# Side-chain replacements in a nanobody against ribosomal protein uL22

The target is large ribosomal subunit protein uL22.

Target sequence: MQAKAVARTVRIAPRKARLVMDLIRGKQVGEAVSILNLTPRAASPIIEKVLKSAIANAEHNYEMDANNLVISQAFVDEGPTLKRFRPRAMGRASQINKRTSHITIVVSEKKEG

Starting nanobody, numbered sequentially along the chain: QVQLVETGGGLVQPGGSLRLSCTASEFIFHLYNMNWVRQAPGKGLEWLSGIKSNGEETSYADSVKGRFTISRDNAKNTLYLQMNSLQPDDTAVYFCARAKMRADFTSMEGLVYWGQGTQVTVSS

Structure prediction before any mutation:
Amino acid sequence: MQAKAVARTVRIAPRKARLVMDLIRGKQVGEAVSILNLTPRAASPIIEKVLKSAIANAEHNYEMDANNLVISQAFVDEGPTLKRFRPRAMGRASQINKRTSHITIVVSEKKEG
Amino acid sequence: QVQLVETGGGLVQPGGSLRLSCTASEFIFHLYNMNWVRQAPGKGLEWLSGIKSNGEETSYADSVKGRFTISRDNAKNTLYLQMNSLQPDDTAVYFCARAKMRADFTSMEGLVYWGQGTQVTVSS
């Protein structure tokens, strides 16, 4: 039994988001929240929100105990690239690409119980 | 299973102060918002105060705002309630309560686990 949460089109580049996701993959959910609170990255509070949503889904939908939850999957998909233009000299504009991410966290009960 | 144990109650004169403690065990304390609730003799439950899981935000019922201060020490798994300027109508059993994940910390909504309570009596 597992529970999932997804945040779509987060304005964090996928590579940057993956660095933080790698820190918590496989961890117990309490430990993961502690890691995120101590990790000074822009992705950390966003990933924490997704993790807490997955935990809430587990408790609400499946009556799971958070004491027994681990992060069984944590991955980032590339979202749409947001295109922006900045003025340049001589009446020209340049395109600036802003990467986005889809963040997925799945929590599952520990097998050993 | 979730355990919450309140201590620090007792008899105090009007105008006095008490500090209640609630020791939590068998759950990951820092994941959850925590609350204090009381029940006066013959009355219903009254929510008093809540504190966010990380301790950054607090909320108080109007009846205790300015007199009571909620705090938590996540390293010690302990919730506190400092009660000042106590009056006879503060006499009640005081309960520590844990909310569901992401439940609000501003009301009784979502409170699922409760301690056994500690008696506070304010009398001359």
């Amino acid at each position: 039994m597992q529970a999932k949460a997804v945040a779509r089109t987060v304005r964090i580049a996928p590579r940057k988001a993956r660095l933080v996701m790698d820190l918590i993959r496989g961890k117990q959910v309490g430990e993961a929240v502690s890691i995120l609170n101590l990790t000074p990255r822009a992705a950390s509070p966003i990933i924490e929100k997704v993790l807490k949503s997955a935990i809430a889904n587990a408790e609400h939908n499946y009556e799971m105990d958070a004491n027994n939850l681990v992060i069984s999957q944590a991955f980032v998909d590339e979202g749409p690239t947001l295109k922006r233009f900045r003025p340049r000299a001589m009446g020209r504009a340049s395109q600036i690409n802003k990467r986005t991410s889809h963040i997925t966290i799945v929590v599952s009960e520990k097998k050993e119980g | 299973q979730v355990q919450l144990v309140e201590t620090g109650g007792g008899l105090v004169q009007p105008g006095g102060s008490l500090r209640l403690s609630c020791t939590a065990s068998e759950f990951i304390f820092h994941l959850y918002n925590m609350n204090w609730v009381r029940q006066a003799p013959g009355k219903g439950l009254e929510w008093l105060s809540g504190i966010k899981s990380n301790g950054e935000e607090t909320s108080y019922a109007d009846s205790v705002k300015g007199r009571f201060t909620i705090s938590r020490d996540n390293a010690k798994n302990t919730l506190y309630l400092q009660m000042n300027s106590l009056q006879p109508d503060d006499t009640a059993v005081y309960f520590c309560a844990r909310a569901k994940m992401r439940a609000d910390f501003t009301s009784m909504e979502g409170l699922v686990y409760w301690g056994q309570g500690t008696q506070v009596t304010v009398s001359s």

All structures and binding effects described here are computed predictions, and none has been measured experimentally.

## CDR1 and the target surface around G30 and V33

Round 1 makes the replacement L31A in the binder's CDR1, where leucine rests against target V33. Modelled with the target, the variant is seemingly a far weaker binder, so the starting design remains the running best. No reliable pose emerges. Alanine is probably too short to cover the nonpolar side chain of V33.

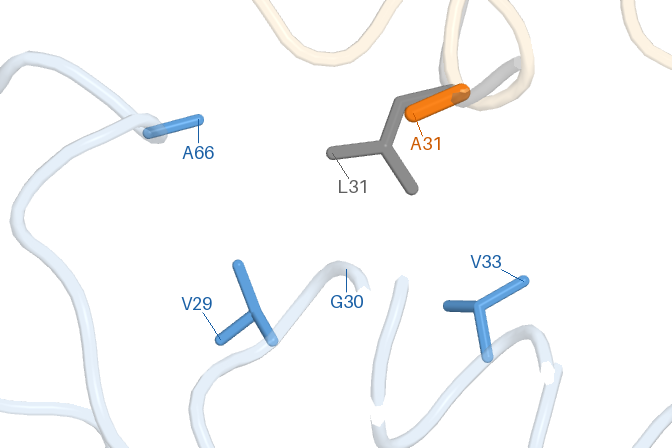
L31A laid onto the earlier design's pose near target V29, G30, V33 and A66, with the old side chain gray, the new one orange and target residues blue. Throughout, dashed lines are the polar contacts of just the one model drawn; only those that persist from model to model count as bonds in the text.

Round 2 combines I28N and Y32I. Binder I28 lies against target G30 and has a backbone hydrogen bond with target N67, while binder Y32 touches and hydrogen-bonds to target E59. The prediction is strongly unfavorable, and the pair is dropped. The variant cannot be placed with confidence. Asparagine makes a nonpolar contact polar, and isoleucine lacks the tyrosine hydroxyl that suits a carboxylate, so either could be responsible.

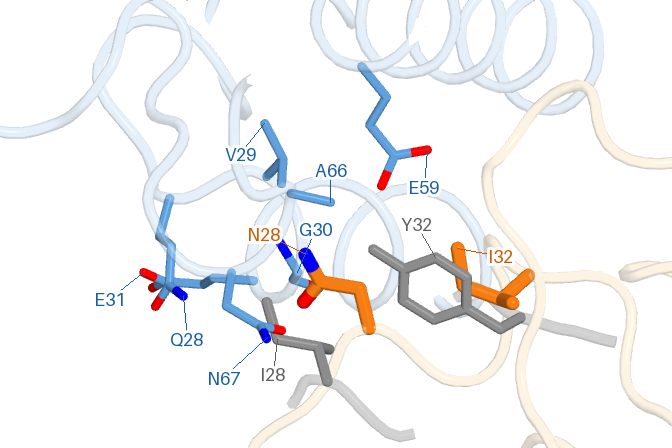
I28N and Y32I with target G30, E59 and N67.

Round 3 tests I28L alone, at the same contact with target G30 and N67. Against the running best, it likely loses by a wide margin on predicted binding, and I28 stays. The bound arrangement is uncertain. Because leucine matches isoleucine in size and nonpolar character, the result suggests that where the side chain branches matters, either for fit or for the shape of the loop.

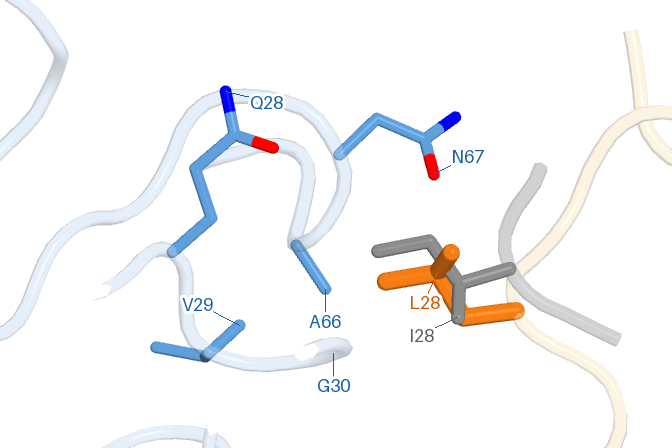
I28L beside target V29, G30, A66 and N67.

## The target helix bearing K52 and A56

Round 4 introduces R102Y in CDR3, where arginine hydrogen-bonds to target S53 and lies against both that residue and target A56. The replacement seems to hurt predicted binding and is not kept. The model gives no dependable pose, though a rigid aromatic ring may fit this helix less readily than a flexible chain.

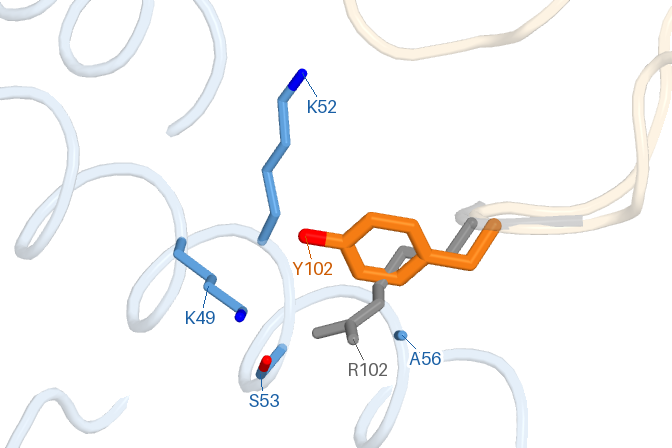
R102Y with target K49, K52, S53 and A56.

Round 5 pairs L31I with M101L. Binder L31 contacts target V33, and binder M101 sits against target K52, I55 and A56. This variant is predicted to bind far more strongly and becomes the running best. I31 keeps the V33 contact and shows a backbone hydrogen bond to target K52, while L101 meets the same residues as methionine. Both new side chains may fit their nonpolar surroundings more snugly, but their contributions cannot be separated.

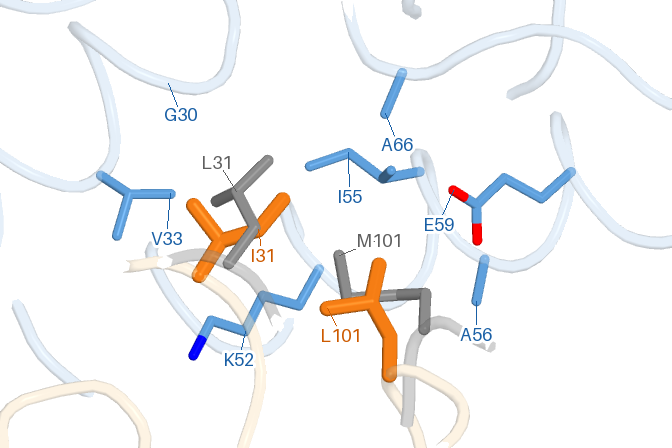
L31I and M101L with target V33, K52, I55 and A56.

## CDR2 and the neighbouring loops

Round 6 makes N54P in CDR2, where asparagine only grazes target N37. In the modelled complex, the variant is seemingly no different as a binder, and N54 is retained. Proline makes fuller contact with N37, but this peripheral patch appears to contribute little.

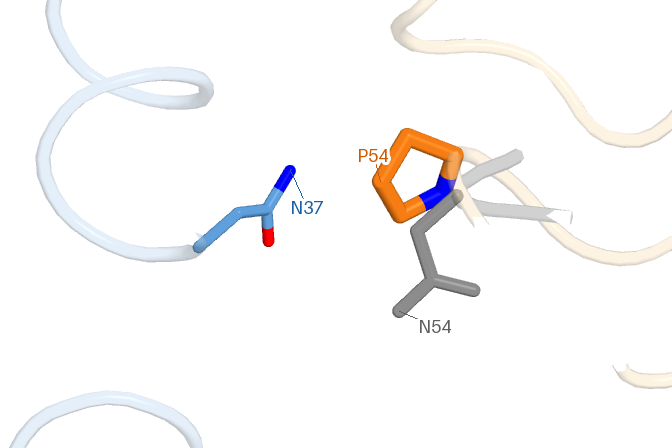
N54P next to target N37.

Round 7 combines H30Y and L101S. Binder H30 rests on target G30 and hydrogen-bonds to its backbone and to target S34, while binder L101 covers target K52, I55 and A56. The computed effect is highly unfavorable, so neither replacement is kept. No trustworthy pose is found. Serine would give up most of the nonpolar contact at 101, and tyrosine may be too large at 30, but the loss cannot be assigned to either.

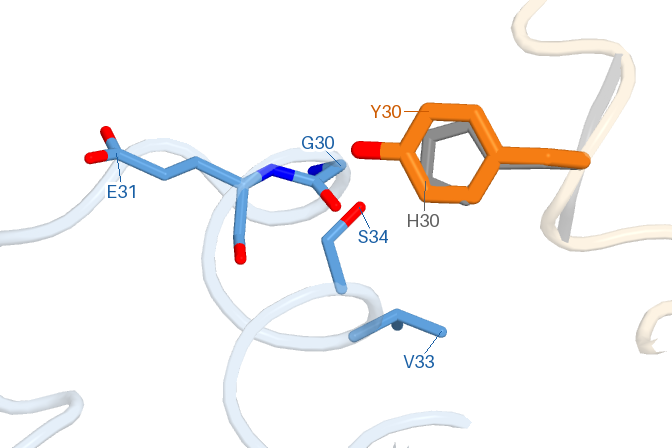
H30Y laid onto the earlier design's pose, with target G30, E31, V33 and S34.

Round 8 tests E56S at a CDR2 position with no consistent target contact. Against the running best, it likely ties on predicted binding and is not adopted. Serine also stays clear of the target, which probably explains why removing the negative charge matters so little.

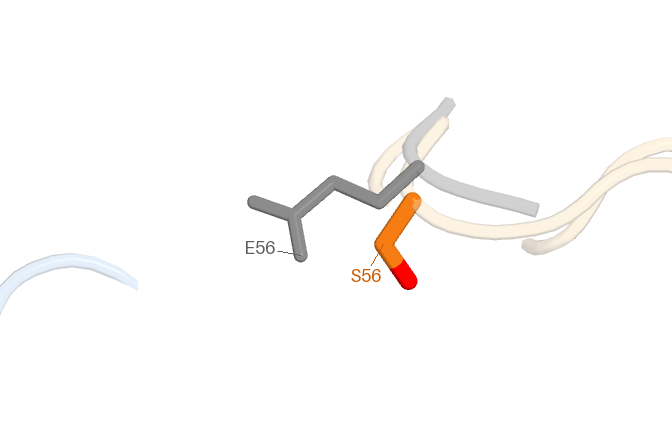
E56S, with no target residue near enough to be drawn.

Round 9 brings F27W and I28H into CDR1. Binder F27 just brushes target N67, and in the running best I28 contacts target G30, A66 and N67. The pair seems to hurt predicted binding severely and is discarded. Its placement on the target is unresolved. A polar ring at 28 is a plausible cause, given that position's sensitivity in round 3, although the bulkier tryptophan could also disturb the loop.

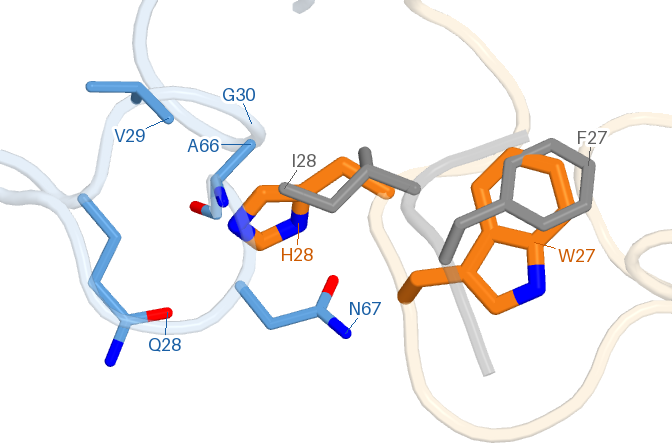
F27W and I28H near target G30, A66 and N67.

## Binder positions 31 and 102 and their neighbours

Round 10 combines I31L with R102T. Binder I31 touches target V33 and has a backbone hydrogen bond to target K52, while binder R102 now simply lies against target A56. The variant is expected to bind more weakly than the running best, which stands. L31 keeps both interactions, so the backbone bond does not require isoleucine. T102 only skims target K52 and A56, suggesting that threonine lacks reach, though the change of shape at 31 may also count.

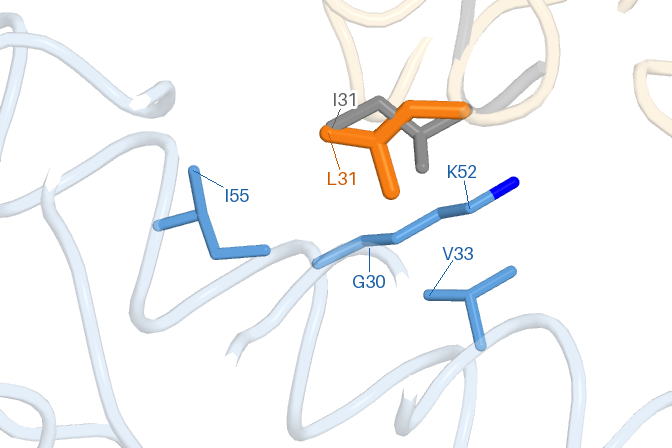
I31L with target G30, V33, K52 and I55.

Round 11 makes I31V and Y32H, altering the binder residue that meets target V33 and K52 and the one that hydrogen-bonds to target E59. Modelled with the target, this is seemingly a much weaker binder, and it is set aside. No convincing pose results. Both side chains become shorter, so valine may cover V33 less well, histidine may fall short of E59, or both.

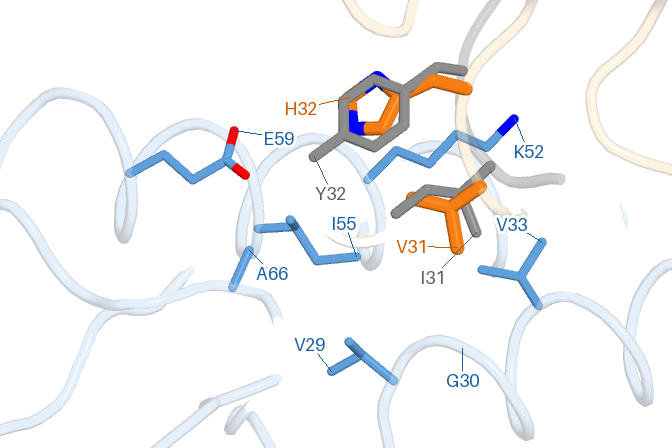
I31V and Y32H with target V33, K52, I55 and E59.

Round 12 pairs K100A with R102L in CDR3. Binder K100 has no lasting contact with the target, and R102 rests on target A56. The prediction is favorable, and the variant becomes the running best. A100 likewise makes no steady contact, while L102 settles against target K52 and S53. Leucine may suit the hydrocarbon stem of K52, and shedding positive charge may ease the approach to that lysine. Neither replacement is tested alone, so the credit belongs to the pair.

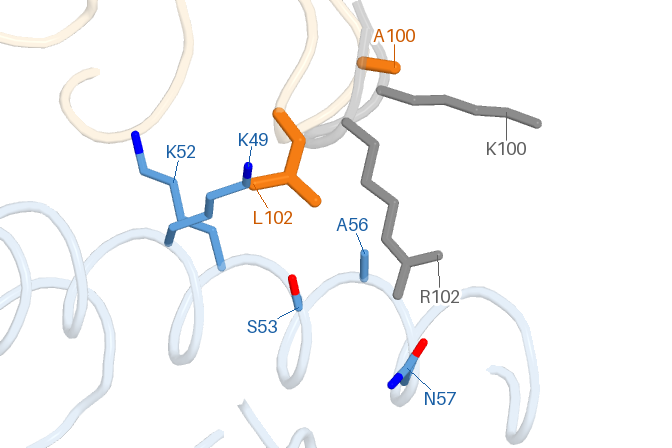
K100A and R102L with target K49, K52, S53, A56 and N57.

Round 13 combines I28V and I31L. Binder I28 here contacts target G30 and N67, and binder I31 meets target V33 and K52. Against the running best, the pair likely loses heavily on predicted binding, so both isoleucines stay. V28 touches N67 and has a backbone hydrogen bond with it, but no longer reaches G30. L31 keeps the existing interactions and adds target I55. The lost G30 contact may matter, although I31L also appears in the unfavorable pair of round 10.

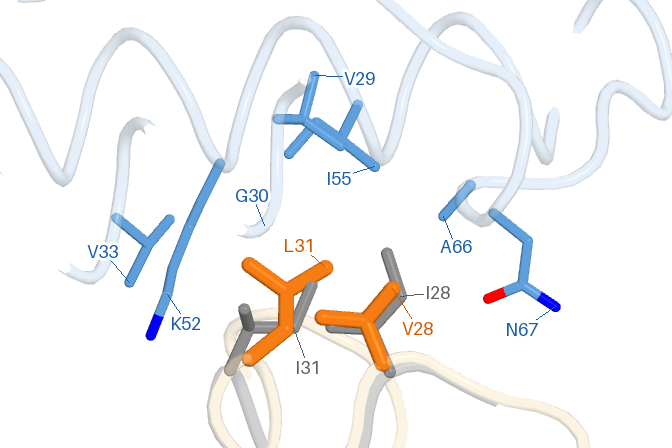
I28V and I31L with target G30, V33, K52, I55 and N67.

## Binder positions 30 and 101

Round 14 makes L101D, where leucine lies across target K52, I55 and A56. The replacement seems to hurt predicted binding greatly and is rejected. The model cannot settle on a pose. Although aspartate could in principle pair with K52, the cost of burying a charge against I55 and A56 probably outweighs any attraction.

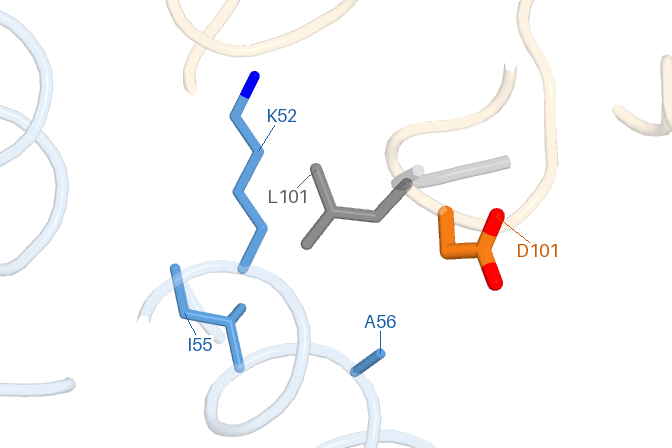
L101D laid onto the earlier design's pose, with target K52, I55 and A56.

Round 15 tests H30L, replacing the histidine that lies on target G30 and hydrogen-bonds to its backbone and to target S34. This binder is predicted to bind about as strongly as the running best, which keeps H30. Leucine gives up those bonds and leans on target V33, while binder I28 gains a backbone hydrogen bond to target N67. The new interactions appear to offset the lost ones.

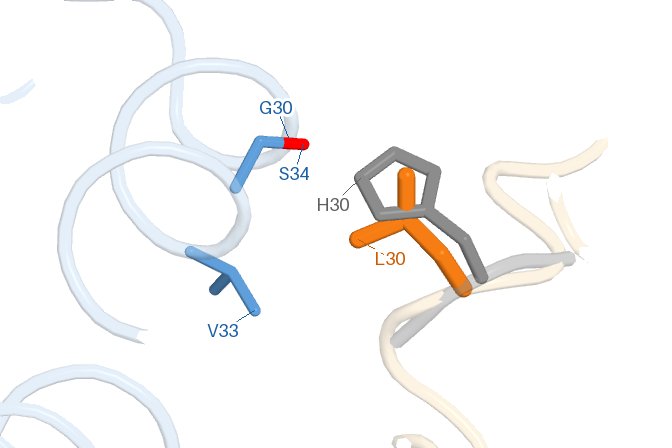
H30L with target G30, V33 and S34.

Round 16 makes H30S, again removing the histidine that engages target G30 and S34. In the modelled complex, the variant is seemingly a far weaker binder, and it is not carried forward. Serine holds no stable contact with the target. It is probably too short to make either the hydrogen bonds of histidine or the nonpolar contact of leucine.

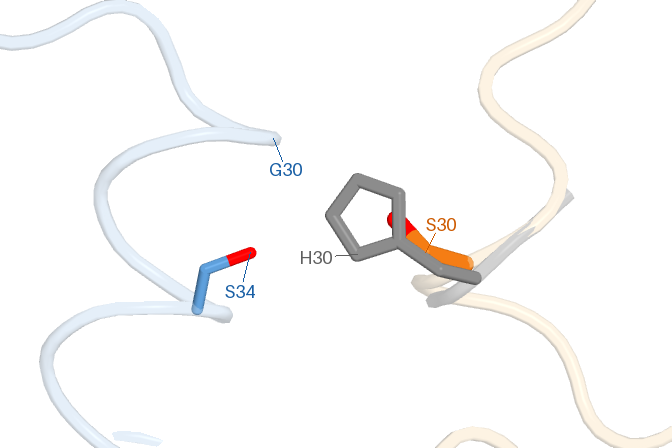
H30S with target G30 and S34.

Round 17 introduces L101I at the leucine that covers target K52, I55 and A56. The computed effect on binding is favorable, and the variant becomes the running best. Isoleucine contacts the same residues, and binder I28 gains a backbone hydrogen bond to target N67. Branching nearer the backbone may seat the binder better, but the local contacts do not themselves explain the gain.

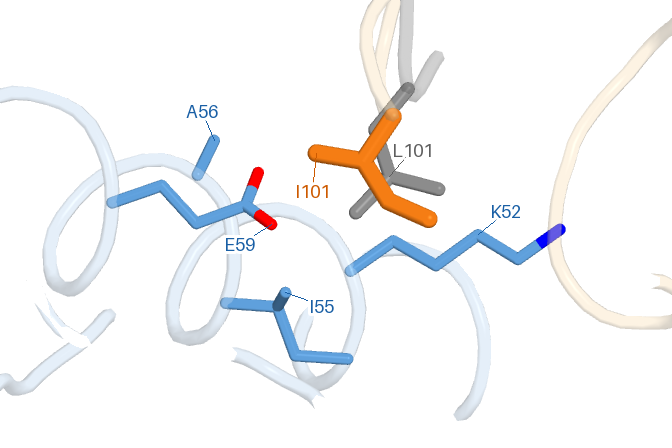
L101I with target K52, I55, A56 and E59.

## The interface as a whole

The best design overall is the round 17 variant, which differs from the start by L31I, K100A, M101I and R102L. It is predicted to bind far better than the starting nanobody, and its interface is modelled with confidence.

Its sequence is: QVQLVETGGGLVQPGGSLRLSCTASEFIFHIYNMNWVRQAPGKGLEWLSGIKSNGEETSYADSVKGRFTISRDNAKNTLYLQMNSLQPDDTAVYFCARAAILADFTSMEGLVYWGQGTQVTVSS

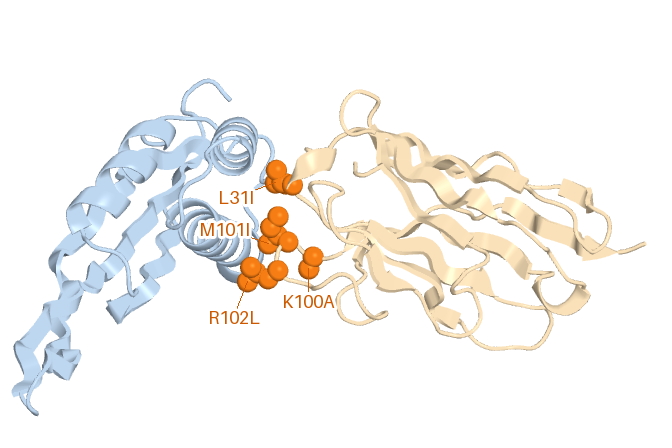
The whole final complex, with the target pale blue, the binder pale orange and the side chains that differ from the start as orange spheres.

The predictions favor an interface carried by CDR1 and CDR3. In CDR1, they favor isoleucine at 28 against target G30 and N67, where even leucine is costly, with backbone hydrogen bonds linking binder E26 and I28 to N67. Position 30 accepts either histidine, bonding to target G30 and S34, or leucine, resting on target V33. Isoleucine at 31 against V33 and tyrosine at 32 bonding to target E59 are also preferred, although that evidence comes mostly from paired replacements.

In CDR3, the predictions favor branched nonpolar side chains along the target helix. Isoleucine does best at 101, against target K52, I55 and A56. Leucine at 102, tested only alongside alanine at 100, covers target K52, S53 and A56. In CDR2, binder S53 hydrogen-bonds to target K52 but is never varied, and the replacements at binder positions 54 and 56 make little difference.

The changes to avoid, on these predictions, are replacing the binder's I28, shrinking 30 or 31 to a very small side chain, and placing a negative charge at 101 or tyrosine at 102.